Reading the interface between a minibinder and a GNAT acetyltransferase

The surface this binder covers on a GNAT family acetyltransferase from Ligilactobacillus saerimneri is mostly loop. One long loop mixes hydrophobic and acidic side chains, and around it lie part of a helix, a few strand residues and a second loop. All structures and outcomes here come from computation, not measurement.

Target sequence: MIANRFRVSLRPFRDADLDDVIDYASQPAVAQAANFPVCTTLGQGMFFLRRLQMTGRAVVLTTSQKVIGNVCLYPIFDPDQGIDEQKVELGYALNQDYWKQGLGTQAVALAIIWAQEAGYRVIEAYVYQDNIASQRVLEKNGFKRLPAPEISLNTGLQIGYQLNI

Starting binder, 73 residues: NKDPGLTKEEYQDIVDEMVEDVSEEAKANGINVSEEEIRKDVEKWAEKYGAVFLFMALLKSIPRFALRYVRRQ

The predicted pose of the binder on its target:
Amino acid sequence: MIANRFRVSLRPFRDADLDDVIDYASQPAVAQAANFPVCTTLGQGMFFLRRLQMTGRAVVLTTSQKVIGNVCLYPIFDPDQGIDEQKVELGYALNQDYWKQGLGTQAVALAIIWAQEAGYRVIEAYVYQDNIASQRVLEKNGFKRLPAPEISLNTGLQIGYQLNI
Amino acid sequence: NKDPGLTKEEYQDIVDEMVEDVSEEAKANGINVSEEEIRKDVEKWAEKYGAVFLFMALLKSIPRFALRYVRRQ
Repeated sequence: MIANRFRVSLRPFRDADLDDVIDYASQPAVAQAANFPVCTTLGQGMFFLRRLQMTGRAVVLTTSQKVIGNVCLYPIFDPDQGIDEQKVELGYALNQDYWKQGLGTQAVALAIIWAQEAGYRVIEAYVYQDNIASQRVLEKNGFKRLPAPEISLNTGLQIGYQLNI
Repeated sequence: NKDPGLTKEEYQDIVDEMVEDVSEEAKANGINVSEEEIRKDVEKWAEKYGAVFLFMALLKSIPRFALRYVRRQ
């Protein structure tokens, strides 16, 4: 554990995490905030867990070992260049029952360490403009708001953030 | 073979979905790029990195991928 005072830690997802994953992925507010389709069936949850095993790590409460969310590092693809070897995109989701306890800030701090250990030099993140809590989480971790472009999605405009590491 | 667990049909379905998603985003934002150009790029990177890997990487970033076509202009 890199941050021994943190209430959460990161580890790879396991098949046994399925019930905890469905717990948060079935919450409409979480799915909307983290921009993924809400999972309401076992099959949807299993598919989501396989995605998380490819790009993510489980956010785990250190006291109970409950999985309460994920962080993900997504490769950044360019149609001309392919994968950007210097930059990565961060996403995270947290079980709604654990919001407003500083746990998102801790999860993102751990994800930054993960990105540094993986050799990335820049992290990008994109947050809906009405998601003030997530904007604050990024800003507390030193991310700076990018000026443009605003990106239109089904549910609203997203704001870009960047951290040099 | 970067996608050993996929049938040829499954592979093509994933590629087609990515191409459709990027094309719709480009059209919605007035980006001047053809579906054929998008398909060539998606097919290139799906072959190099794997279709499943590319699909998972693009799930959150279709708009940003599409916007990078503006730079070609």

At the start, the binder's third helix supplies most of the interface, while Trp45 in its second helix lies against the target's long loop around Phe77. Each trial is compared with the baseline, the best design so far, and its edits carry forward only if it scores above that baseline.

What happens with I14Y and E25Y in the first helix and W45Y in the second?

Result: The variant scores far above the start and becomes the baseline. Tyr14 and Tyr25 rest on target Met54 and Leu153, where their predecessors made little contact. Tyr45 keeps target Phe77 but releases the rest of that loop. The binder shifts, its Glu17 forming a salt bridge with target Arg51 and its Ser61 a hydrogen bond to the Phe77 backbone. No single edit can take the credit.

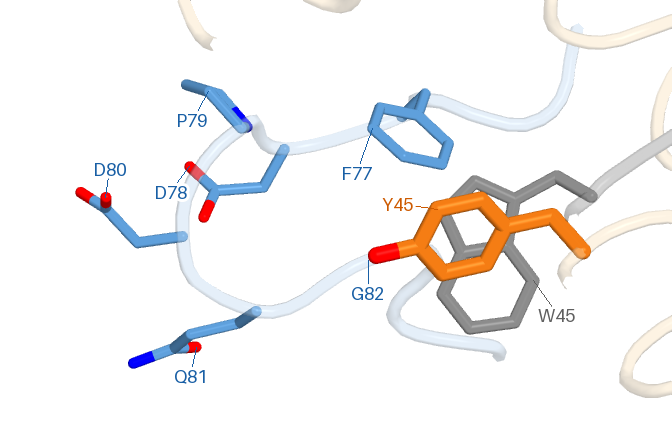
W45Y beside target Phe77 to Gly82, with the old side chain gray, the new one orange and target residues blue. Throughout, dashed lines are the polar contacts of just the one model drawn; a bond that most other predictions lack is treated as absent in the text.

How does A57V, in the third helix, fare?

Result: It scores far below the baseline. Ala57 sits against target Pro75, and with valine the binder has no reliable predicted placement. There is probably no room for two more methyl groups.

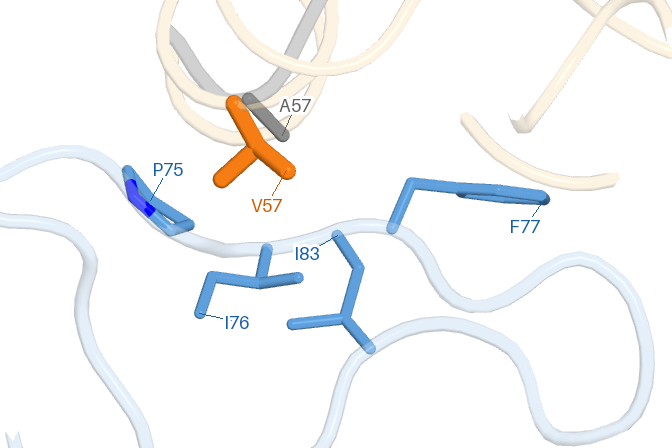
A57V laid onto the earlier pose, near target Pro75, Phe77 and Ile83.

What does F65Y do in the same helix?

Result: This trial scores far below the baseline. Phe65 touches target Phe77, and tyrosine extends that contact to Asp78 and Pro79. But the binder shifts, breaking its salt bridge to target Arg51 and its hydrogen bond to target Ile83. New hydrogen bonds from binder Tyr45 apparently do not compensate.

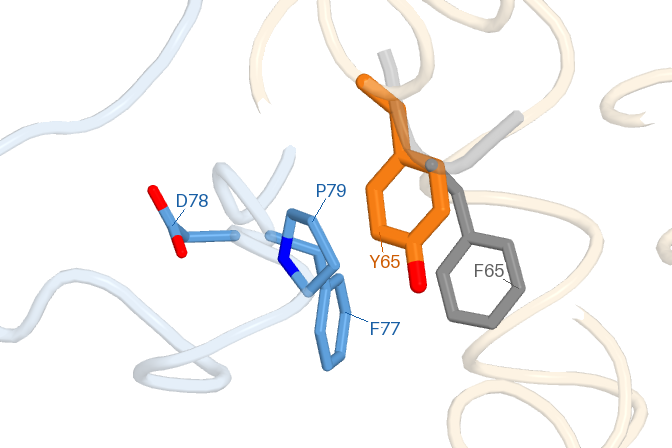
F65Y with target Phe77, Asp78 and Pro79.

What about Y14R in the first helix, with K60R and F65S in the third?

Result: Together they score far below the baseline, with no dependable pose. Tyr14 covers target Met54, Lys60 meets target Tyr74 and Glu89, and Phe65 covers target Phe77. Trading two aromatic rings for polar groups plausibly costs hydrophobic packing, though the effects cannot be separated.

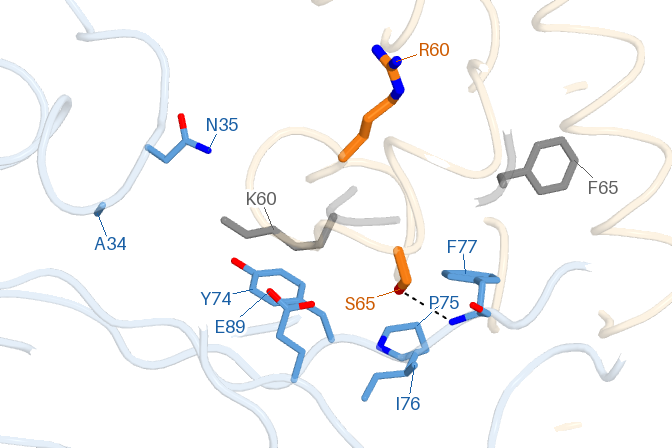
K60R and F65S near target Tyr74, Phe77 and Glu89.

How do N29D, Y45F and L59F, one per helix, compare?

Result: The combination scores far below the baseline, and its placement is uncertain. Asn29 only grazes target Leu153, Tyr45 meets target Phe77, and Leu59 lies against target Arg51 and Tyr74. The new charge, lost hydroxyl or bulkier ring could each be responsible.

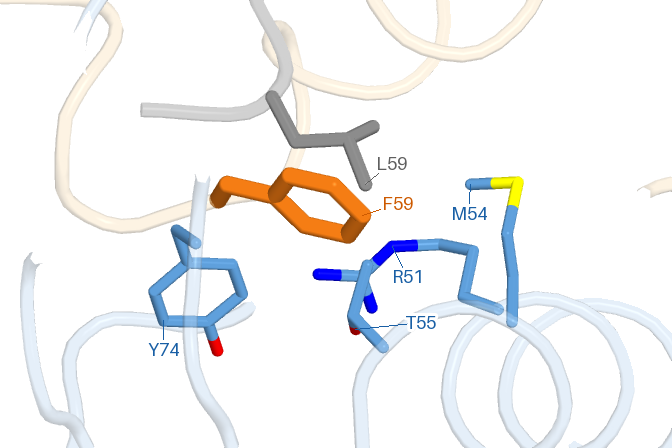
L59F among target Arg51, Met54, Thr55 and Tyr74.

What comes of L67I, late in the third helix?

Result: It scores about level with the baseline, so leucine stays. Isoleucine keeps the contact with target Pro79 and loses Leu153, suggesting some freedom in hydrophobic shape here.

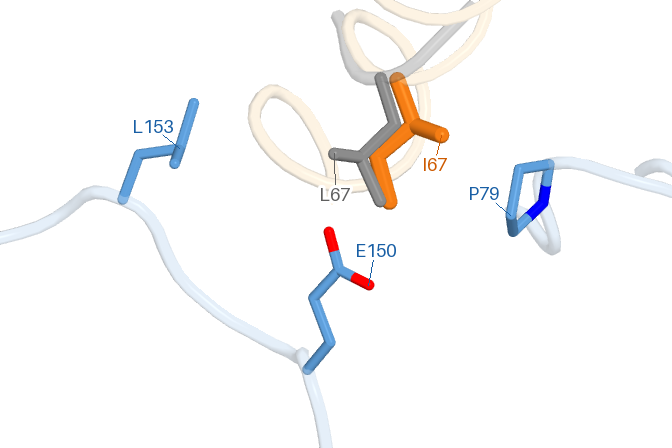
L67I with target Pro79, Glu150 and Leu153.

How does the second helix take Y45N?

Result: The edit scores far below the baseline and leaves no trustworthy pose. Short, polar asparagine probably cannot replace the tyrosine ring against target Phe77.

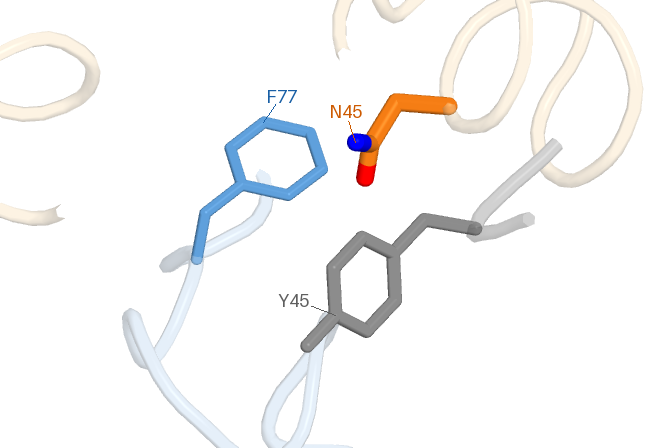
Y45N beside target Phe77.

What is the effect of F55K in the third helix?

Result: Variant and baseline score about the same, and Phe55 stays. Its ring lies on target Arg51 and Met54. Lysine still reaches Met54, likely through its carbon chain, and brings a positive charge near Arg51 at no evident net cost.

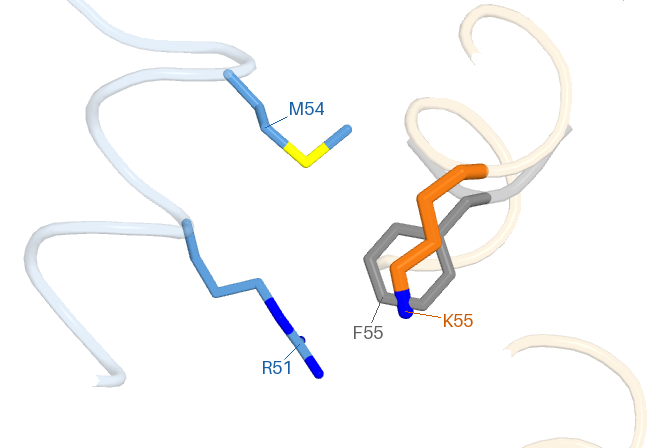
F55K with target Arg51 and Met54.

What if N1M, at the binder's tip, joins Y45N and L67Q?

Result: This set scores far below the baseline, without a reliable placement. Asn1 has no steady contact, while Leu67 touches target Pro79 and Leu153. Y45N alone already causes a large drop, so little can be inferred about its companions.

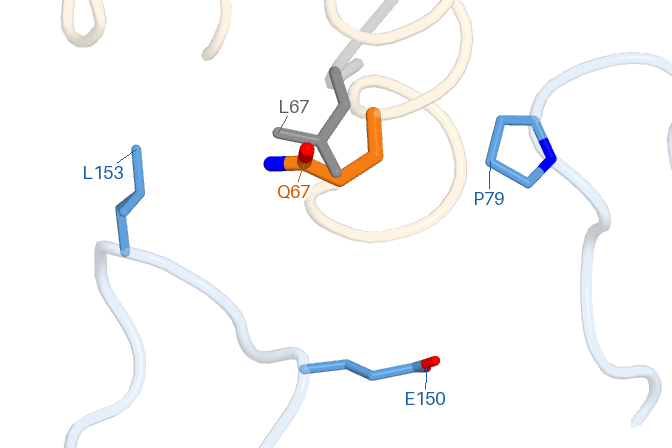
L67Q near target Pro79, Glu150 and Leu153.

Where does R64M, in the third helix, land?

Result: It scores far below the baseline, and the pose becomes uncertain. Arg64 forms a salt bridge with target Glu124 and a hydrogen bond with Tyr126 beside it. Methionine offers length but cannot replace either interaction, which likely explains the drop.

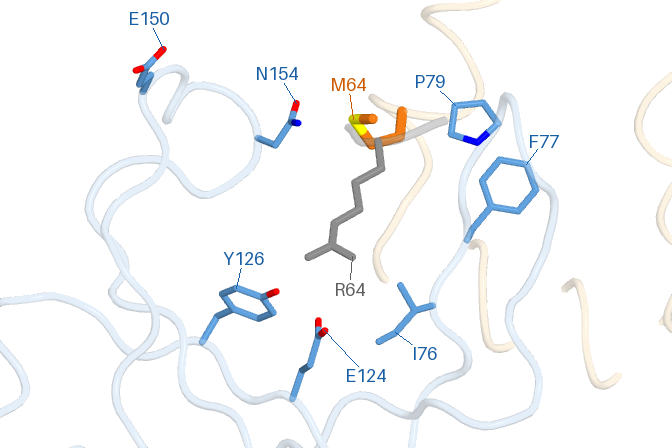
R64M with target Ile76, Glu124 and Tyr126.

What follows from Y45L with the third-helix edits F53E and L59P?

Result: The trio scores far below the baseline. Each position keeps its target partners: Phe77 for Leu45, Pro75 and Ile83 for Glu53, and Arg51 for Pro59, with only Tyr74 lost. Elsewhere, hydrogen bonds to target Ile83 and Tyr126 disappear while Arg51 gains polar contacts. A charge on a hydrophobic patch and a proline within a helix are both plausible costs.

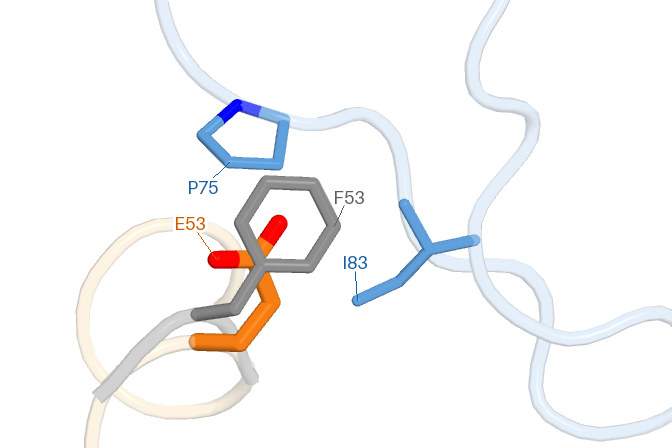
F53E against target Pro75 and Ile83.

How do F55T, K60M and S61V fare along the third helix?

Result: They score far below the baseline, with no clear pose. Threonine offers less surface to target Met54, methionine removes a positive charge near target Glu89, and valine lacks the hydroxyl that can bond to the target's Phe77 backbone. Any of these may contribute.

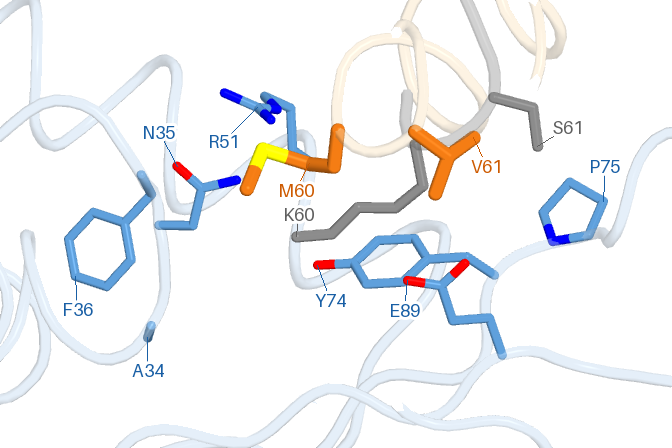
K60M and S61V near target Tyr74, Pro75 and Glu89.

What does R68L do near the end of that helix?

Result: It scores above the baseline and is carried forward. Arg68 only brushes target Phe77 and Pro79, whereas leucine settles against both. A compact hydrophobic side chain seems to suit these two rings, even though binder Leu54 loses its hold on Phe77.

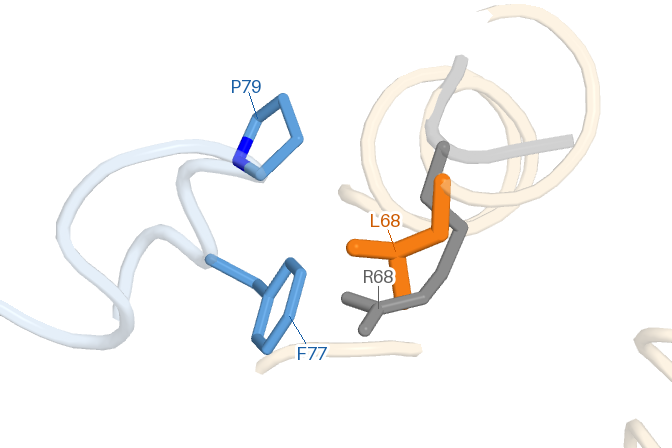
R68L beside target Phe77 and Pro79.

What about L54V, A57M and K60M, earlier in the helix?

Result: The variant scores far below the new baseline and cannot be placed reliably. Leu54 makes only glancing contacts, Ala57 faces target Pro75, and Lys60 lies on target Tyr74. Crowding at position 57 would agree with A57V, although this trial does not isolate it.

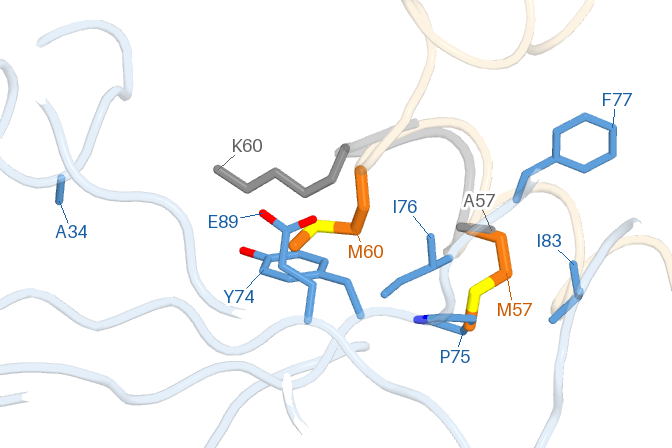
K60M and A57M laid onto the earlier pose, near target Tyr74, Pro75 and Glu89.

How does the third helix respond to M56K, L59Q and R71E?

Result: This design scores below the baseline. Lys56 keeps methionine's contacts with target Met54, Thr55 and Pro75, and Gln59 adds a hydrogen bond to target Arg51. Glu71, however, gives up arginine's contact with target Pro79 and salt bridge to Asp80. Reversing that charge beside an acidic loop may outweigh the gains.

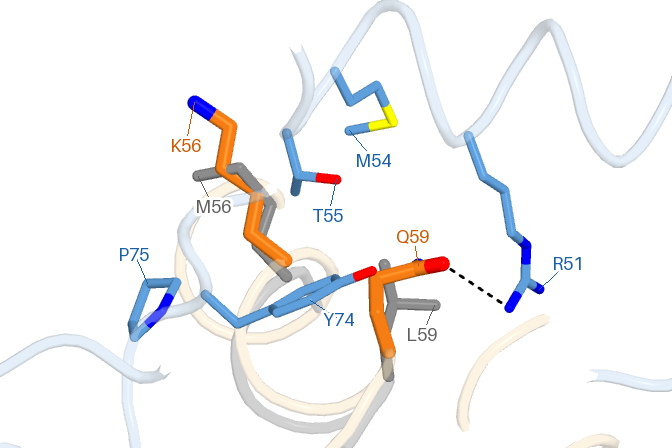
M56K and L59Q with target Arg51, Met54, Thr55, Tyr74 and Pro75.

What happens with Y25F, Y45N and L67K, spread across the helices?

Result: They score far below the baseline, leaving the pose in doubt. Tyr25 now only skims target Leu153, while Leu67 rests on target Pro79 and Ile151, unlikely partners for a charge. Y45N, given its earlier showing alone, could account for the drop.

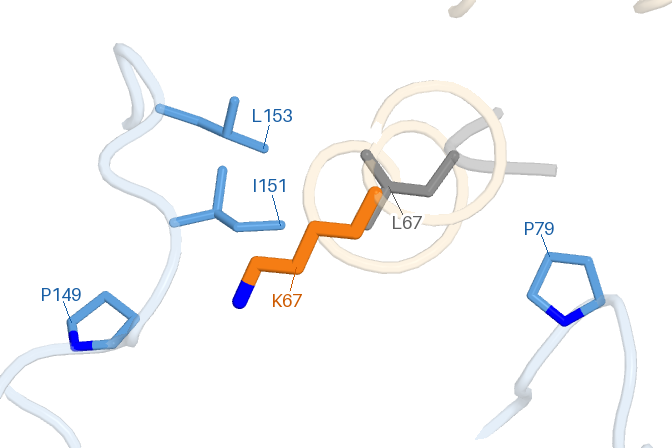
L67K among target Pro79, Pro149, Ile151 and Leu153.

The best design overall carries I14Y, E25Y, W45Y and R68L. It scores far above the start, and its interface is predicted with confidence.

Final sequence: NKDPGLTKEEYQDYVDEMVEDVSEYAKANGINVSEEEIRKDVEKYAEKYGAVFLFMALLKSIPRFALLYVRRQ

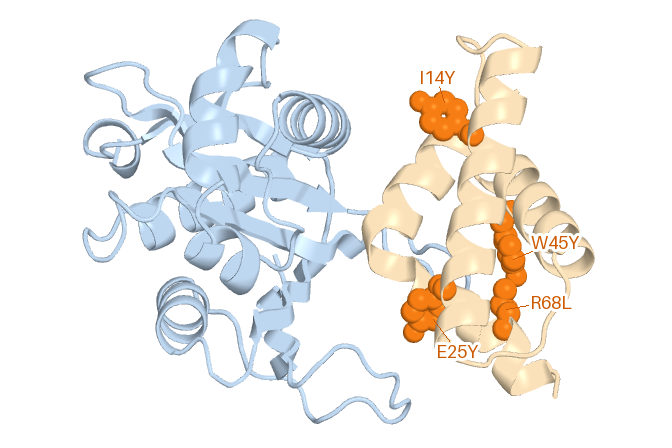
The final complex, with the target pale blue, the binder pale orange and side chains that differ from the start as orange spheres.

The predictions favor hydrophobic cover for the target's long loop: binder Tyr45, Phe65 and Leu68 around target Phe77, binder Phe53 on target Pro75 and Ile83, and leucine or isoleucine at 67 against target Pro79. Binder Tyr14, Met56 and Leu59 extend that cover to the target's helix, where position 55 accepts phenylalanine or lysine.

Around this core they favor matched polar groups, most clearly binder Arg64 with target Glu124 and Tyr126. Binder Glu17, Ser61 and Arg71 pair with target Arg51, the Phe77 backbone and Asp80, though none is tested alone. They argue against enlarging Ala57, placing a short polar residue at 45, adding a hydroxyl to Phe65 or removing the charge of Arg64.